The target is ribonuclease P protein component 4, from Archaea.

Target sequence: MPNYKKIAKRIAKSRIHYLFERATKTFPENRELANKYVDLARLYAQRVRIKIPKEWKRRICHKCKKFLYPSVNCRIRMQSRKGKGSHVSITCLDCGNVNRYYIKI

Starting nanobody sequence: EVQLVESGGGLVQPGRSLTLSCAASGFDVSLKETGWYRQAPGKQRELVAAIILDAPLTADSVKGRFTISRDNAKNSIYLQMNSLRPEDTALYYCAAGQLEDDDGTYWGQGTQVTVSS

Modelled complex:
Amino acid sequence: MPNYKKIAKRIAKSRIHYLFERATKTFPENRELANKYVDLARLYAQRVRIKIPKEWKRRICHKCKKFLYPSVNCRIRMQSRKGKGSHVSITCLDCGNVNRYYIKI
Amino acid sequence: EVQLVESGGGLVQPGRSLTLSCAASGFDVSLKETGWYRQAPGKQRELVAAIILDAPLTADSVKGRFTISRDNAKNSIYLQMNSLRPEDTALYYCAAGQLEDDDGTYWGQGTQVTVSS
């Protein structure tokens, strides 16, 4: 028998992906609606107890939870260090938070 | 299946330009992190340019000289390399996926760029 929780998680991941794609396409025309799609995606993830997929997690400000759209409401900087990986800093221009992650060599 | 095929490498004189191309198949480049890495003989591989959250980024060592771009219709990624220097000599690799995670990253076979007078 298929595990209904496993099926529900798979469906939620697909729905989350869809909502982030909608948010991306919608943001230039309607920021409020794009953020509502992101809020809904976060709610789905919470309801089924899964993490937002890594490809979309960086599109959400850790502090204010708004959708991050480069050159509009966030600024992205990369710094490479010799013998180390690259650091990516995403500054949310709405709230000022600097969201950081590391790209390993 | 996922494939990345680089092209455009070659031997060039210092100060000249090259455009590297990376044709992707098996995934949509607009939905993944993508980048260009290089590895010179005896050196560690380094990321020189990436597209992350649809933003083109360049490493400080090549800032102002290299530009990464993406053509979604051709499912391809490009590296425009201007004002080439001998220290840019390296094997250049296209990469795609989750660049922070080796298990989620796909690699091309690489294309050689040699800058020599």

All structures here were computed, and every verdict on binding comes from a prediction of the interface, not a measurement.

The first design put isoleucine in place of Thr58 in the nanobody's CDR2 (numbering is sequential along each chain), and it ranked level with the start. Both side chains only grazed target Met78, so the extra hydrophobic surface probably had little to bury against. Binder Leu57 picked up a contact with target Val88, but the start remained the parent sequence.

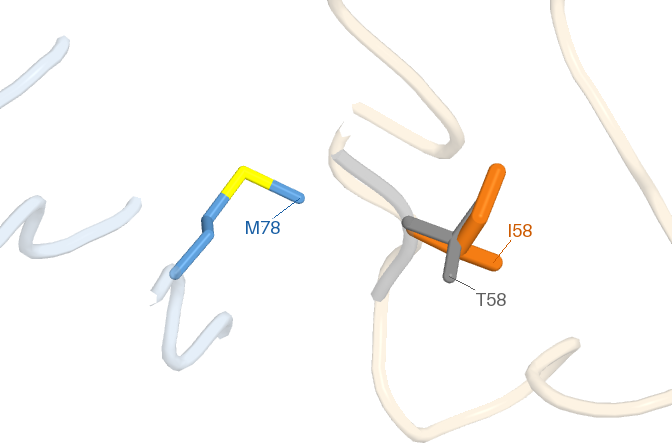
Isoleucine in place of Thr58 near target Met78, with the old side chain gray, the new one orange and the target blue. Only one of the repeated predictions is pictured each time, with dashes for its possible hydrogen bonds; the description keeps to bonds found in a majority of the models.

Aspartate in place of Leu53, also in CDR2, ranked worse. The leucine had nestled against target Arg58, Arg59, Pro70, Ile76 and Ile90, whereas the aspartate design could not be placed reliably. Despite the arginines, this site seems to call for hydrocarbon, and burying a carboxylate beside proline and isoleucine would be costly.

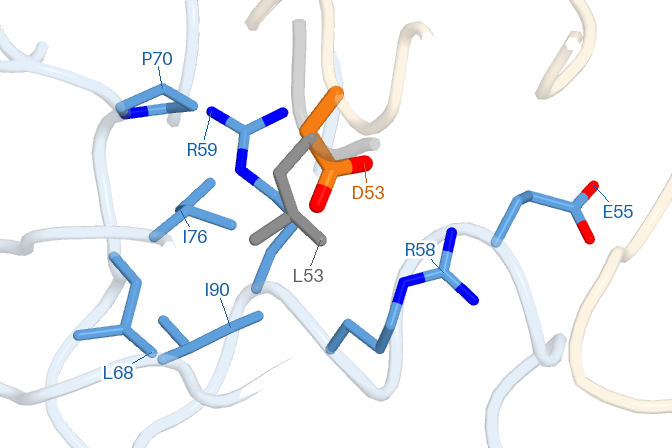
Aspartate in place of Leu53, with target Arg58, Arg59, Pro70, Ile76 and Ile90.

Valine in place of Leu57 in CDR2 was predicted to be beneficial. The shorter side chain kept leucine's contacts with target Ile76 and Met78. Elsewhere, binder Asp102 came to rest against target Lys104, and binder Glu33 lost its hydrogen bond to target Tyr101. These shifts do not clearly explain the gain. This design became the parent sequence.

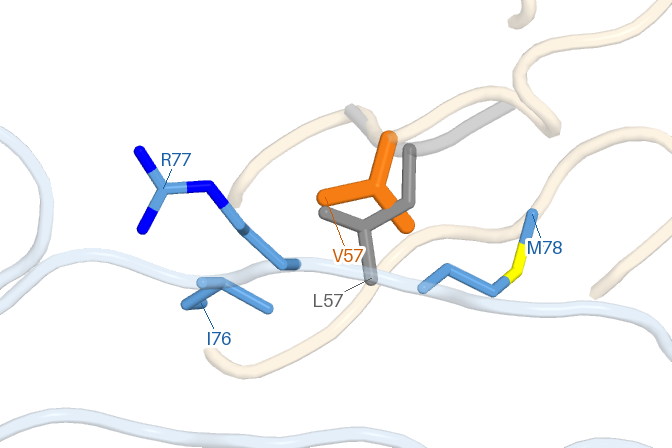
Valine in place of Leu57, beside target Ile76, Arg77 and Met78.

With glutamine in place of Leu99 in CDR3, the ranking hardly moved. Leucine had lain against target Ile103, while glutamine only brushed target Pro53 and Glu55, and binder Asp102 left target Lys104. New contacts may have compensated: binder Leu47 and Thr105 both met target Ile105, with Thr105 also hydrogen bonding to its backbone. The replacement was not kept.

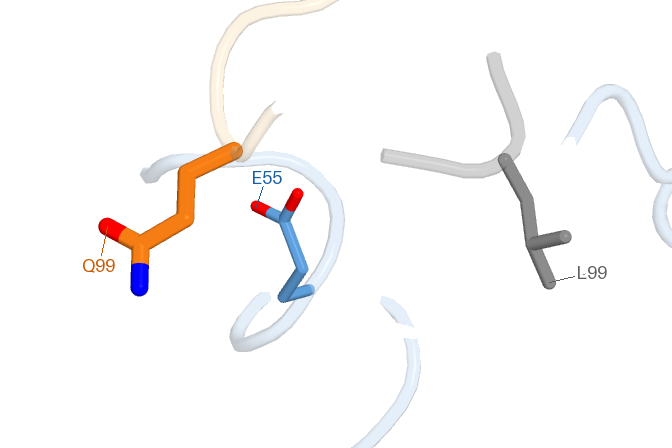
Glutamine in place of Leu99 near target Glu55, with the old binder overlaid on the new pose.

Tryptophan in place of Ala59 in CDR2 ranked far worse. Alanine had made only glancing contact with target Met78, and with tryptophan no dependable binding arrangement emerged. A lightly contacting residue can still sit where there is little room to grow, which may be the case here.

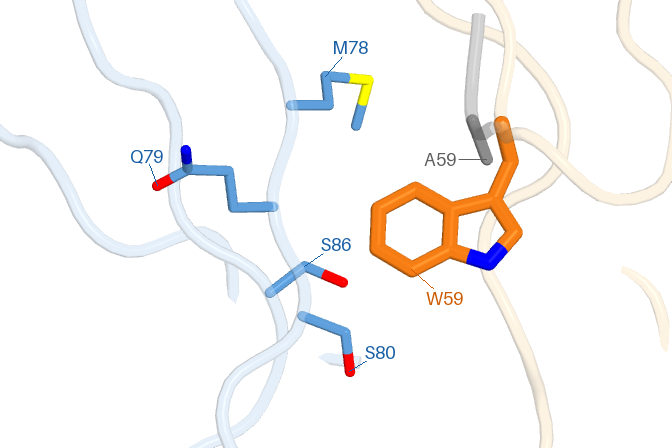
Tryptophan in place of Ala59, with target Met78, Gln79, Ser80 and Ser86.

Glutamine in place of Leu53 was predicted to be strongly deleterious. Leucine's fit against target Pro70, Ile76, Ile90 and the neighbouring arginines gave way to an uncertain pose. Since glutamine is uncharged, aspartate's charge cannot be the whole story at this position. The likelier common cause is a polar group where nonpolar packing is needed.

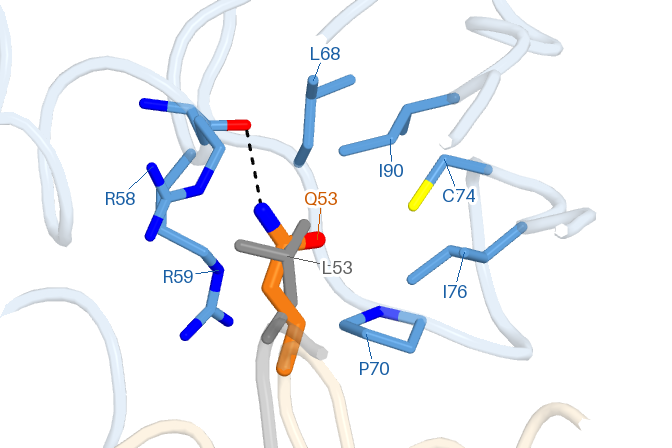
Glutamine in place of Leu53, among target Arg58, Arg59, Pro70, Ile76 and Ile90.

The next design, tyrosine in place of Asp54 in CDR2, ranked far worse than the parent sequence. Aspartate had formed a salt bridge with target Arg59, and the tyrosine design had no convincing docked position. Tyrosine can hydrogen bond, but it brings a large ring and no negative charge to pair with the arginine.

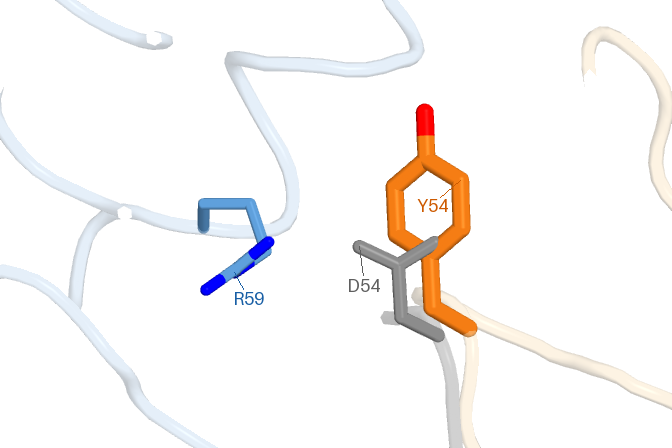
Tyrosine in place of Asp54, next to target Arg59.

Phenylalanine in place of Ala59 was predicted to be highly deleterious. Where alanine had just reached target Met78, the larger residue left the complex poorly defined. Together with the tryptophan result, this suggests that an aromatic ring crowds this part of the interface.

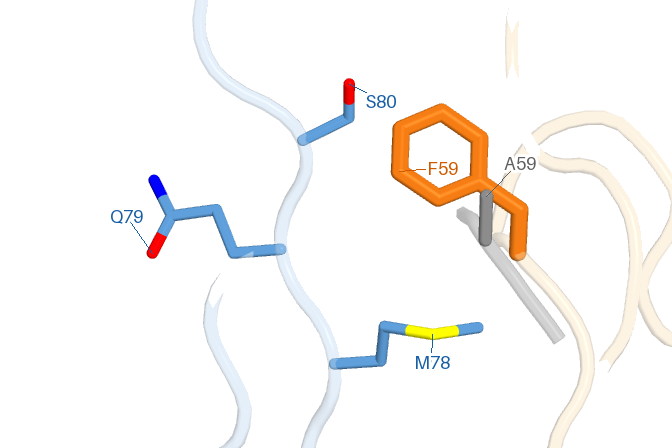
Phenylalanine in place of Ala59, with target Met78, Gln79 and Ser80.

Putting tryptophan in place of Asp54 made the design rank much worse. The carboxylate that had paired with target Arg59 was gone, and no trustworthy pose was found. Both aromatic replacements at this position removed charge and added bulk at once, so either effect could be responsible.

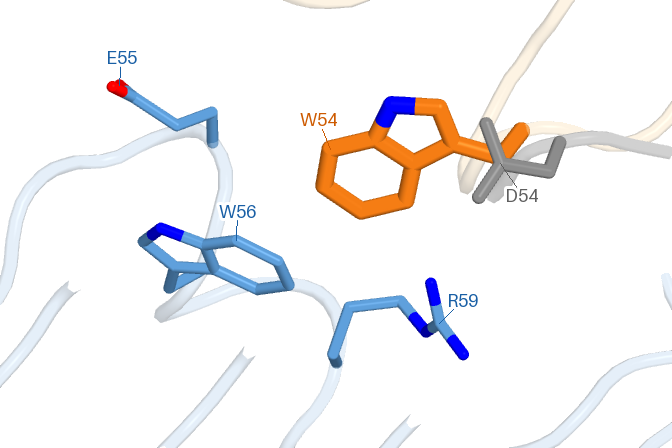
Tryptophan in place of Asp54, with target Glu55, Trp56 and Arg59.

Asparagine in place of Asp101 in CDR3 was predicted to be neutral. The salt bridge to target Lys54 dwindled to a faint contact with the similarly sized amide. Ion pairs open to water often contribute little net energy, which could explain why this one was dispensable. The parent sequence kept its aspartate.

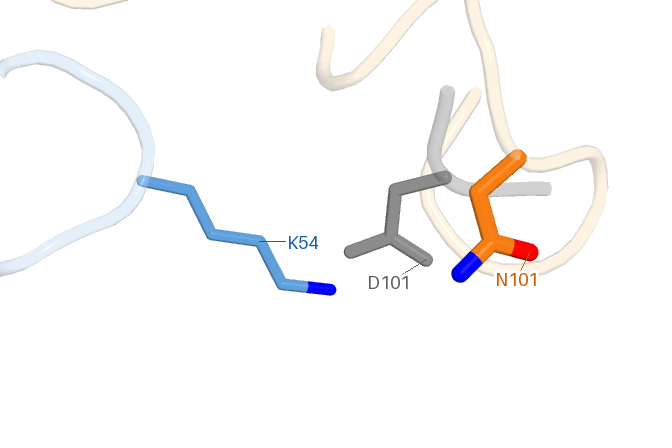
Asparagine in place of Asp101, beside target Lys54.

In CDR1, asparagine in place of Leu31 ranked better. Leucine had made no consistent contact with the target, while asparagine lightly touched target Glu21. Binder Asp102 also stopped packing against target Lys104. A small polar residue may suit this charged edge better than an unused hydrophobic one, though so slight a contact is thin evidence. Asn31 joined Val57 in the parent sequence.

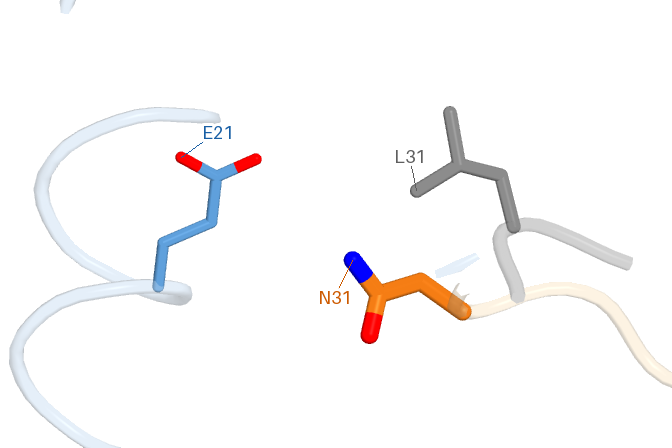
Asparagine in place of Leu31, near target Glu21.

Glycine in place of Glu100 in CDR3 was predicted to be beneficial. Glutamate had formed a salt bridge with target Arg58, whereas glycine merely skimmed target Ile103 and Lys104. Hydrogen bonds from binder Tyr37 and the Leu99 backbone to the backbone of target Lys104 also disappeared. In exchange, binder Leu53 reached target Leu68, binder Gln98 hydrogen bonded to the backbone of target Glu55, and binder Ile52 traded target Ile76 for Val88. Glycine's small size and flexibility may have let the loops settle differently, with binder Glu33 still available to pair with Arg58. The replacement was carried forward.

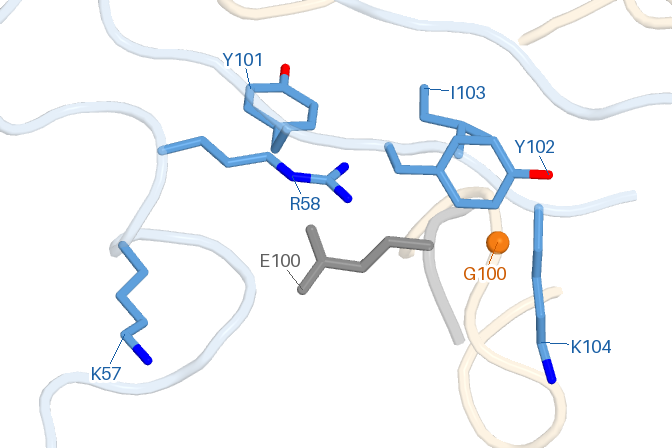
Glycine in place of Glu100, with target Arg58, Tyr101, Ile103 and Lys104.

Glutamate in place of Gly104, further along CDR3, left the ranking essentially unchanged. Glycine had no lasting target contact, and glutamate came just within reach of target Lys54 without forming a salt bridge. Binder Leu53 lost target Leu68 and binder Gln98 lost its bond to target Glu55, suggesting that neither contact was decisive. Gly104 stayed.

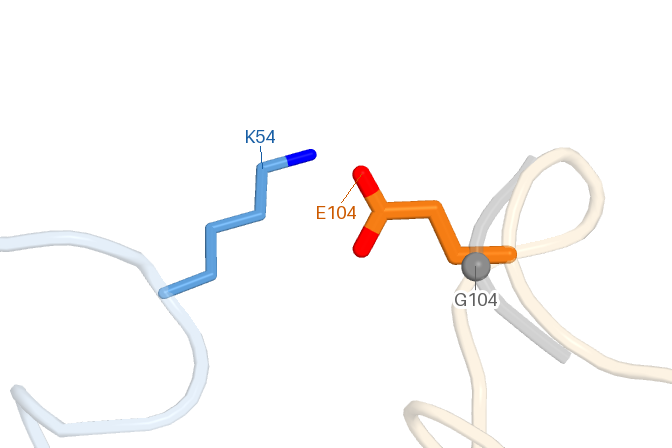
Glutamate in place of Gly104, near target Lys54.

Leucine in place of Val57, a return to the starting residue, ranked about the same as the parent sequence. Either side chain lay against target Ile76 and Met78, and binder Ile52 took over from Leu53 in touching Ile76. Valine was retained, but its earlier advantage appears to have depended on the surrounding sequence, which had since changed at positions 31 and 100.

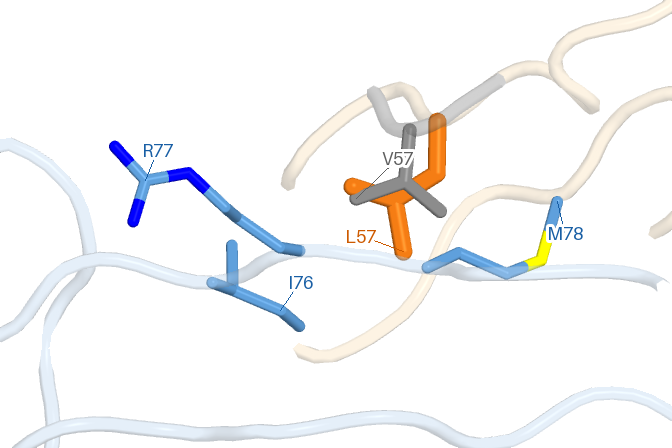
Leucine in place of Val57, beside target Ile76, Arg77 and Met78.

Aspartate in place of Glu33 in CDR1 was predicted to be deleterious. Both acids formed a salt bridge with target Arg58, but only the longer glutamate also packed against it. Binder Leu53 gained a backbone hydrogen bond to target Arg59 while losing target Leu68, and the bond from binder Gln98 to target Glu55 went too. Charge alone was apparently insufficient, and glutamate's extra methylene probably supplied useful reach.

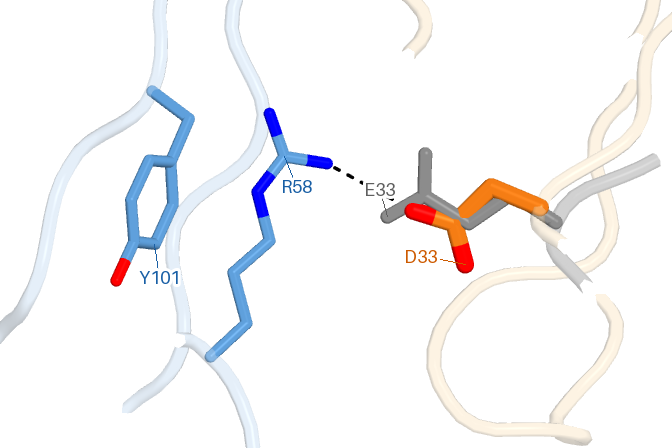
Aspartate in place of Glu33, with target Arg58 and Tyr101.

A design with phenylalanine in place of Leu53 ranked worse. The ring met the same target residues as leucine: Arg58, Arg59, Leu68, Pro70, Ile76 and Ile90. However, binder Glu33 lost its packing against Arg58, and in the framework Gln44 parted from target Gly83 and Leu47 lost its backbone hydrogen bond to target Ser80. Binder Tyr37, Ile52 and Gln98 gained contacts with target Ile103, Ile76 and Arg58, respectively. The pattern suggests that the ring nudged the whole nanobody into a less favorable position.

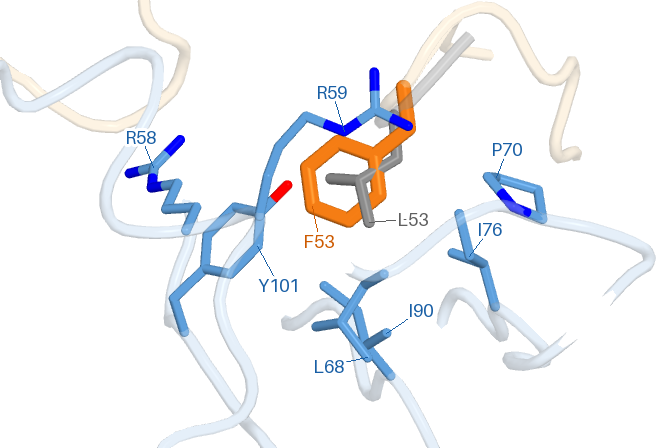
Phenylalanine in place of Leu53, among target Arg58, Arg59, Leu68, Pro70, Ile76 and Ile90.

Tryptophan in place of Leu53 was also predicted to be deleterious. It kept leucine's target partners, and binder Tyr37 again reached target Ile103, but the same Glu33, Gln44 and Leu47 contacts were lost as with phenylalanine. The repetition supports the idea that excess bulk here disturbs distant parts of the interface.

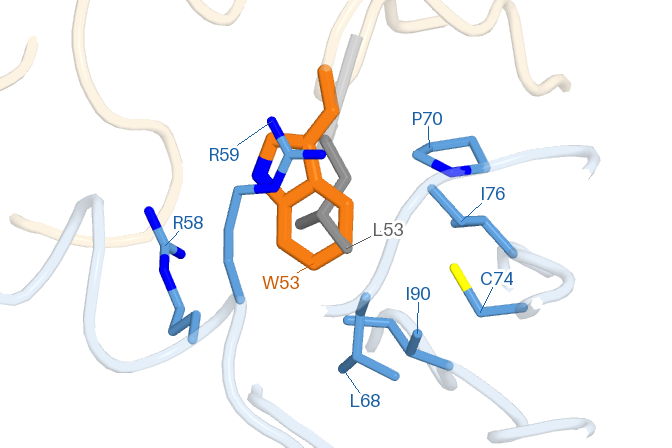
Tryptophan in place of Leu53, with target Arg58, Arg59, Leu68, Pro70, Ile76 and Ile90.

Isoleucine in place of Leu53 was predicted to be neutral. It held on to target Arg58, Arg59, Pro70 and Ile90 but not Leu68 or Ile76, while binder Ile52 moved from target Val88 to cover Ile76. An aliphatic side chain of the same size thus seems acceptable even with different branching. The parent sequence was unchanged.

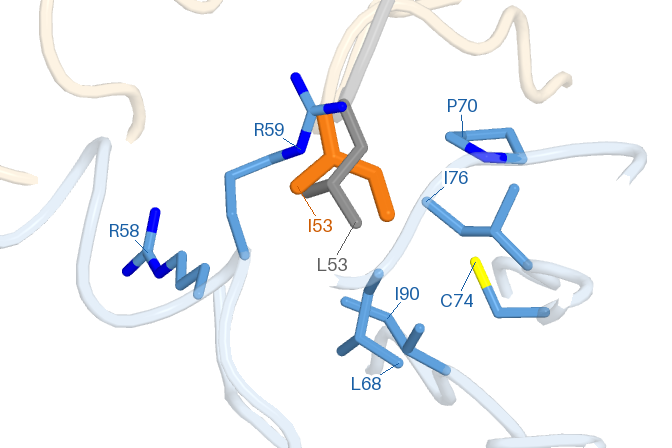
Isoleucine in place of Leu53, among target Arg58, Arg59, Leu68, Pro70, Ile76 and Ile90.

The best design overall combined valine in place of Leu57, asparagine in place of Leu31 and glycine in place of Glu100. It ranked far better than the start, and its interface was predicted with moderate confidence.

Best nanobody sequence: EVQLVESGGGLVQPGRSLTLSCAASGFDVSNKETGWYRQAPGKQRELVAAIILDAPVTADSVKGRFTISRDNAKNSIYLQMNSLRPEDTALYYCAAGQLGDDDGTYWGQGTQVTVSS

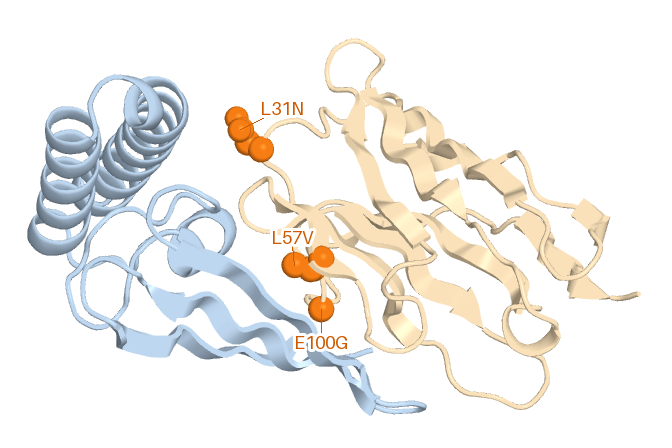
The whole final complex, with the target pale blue, the binder pale orange and the side chains that differ from the start as orange spheres.

Against this target, the predictions favor a compact hydrophobic CDR2 flanked by acidic residues. Binder position 53 needs a medium aliphatic side chain, leucine or isoleucine, for the site around target Pro70, Ile76 and Ile90. Valine or leucine at binder position 57 covers target Ile76 and Met78, and framework Leu47 extends the modelled nonpolar contact across Met78 and Ile103. The preferred acids are binder Glu33 for target Arg58 and binder Asp54 for target Arg59.

The CDR3 positions tried were more forgiving: glycine was favored over a salt-bridging glutamate at 100, and the replacements at 99, 101 and 104 made little difference. In CDR1, asparagine was preferred to leucine at 31. For predicted binding, the things to avoid in the binder are polar or aromatic residues at 53, aromatic rings in place of Asp54 or the small Ala59, and a shorter acid at 33.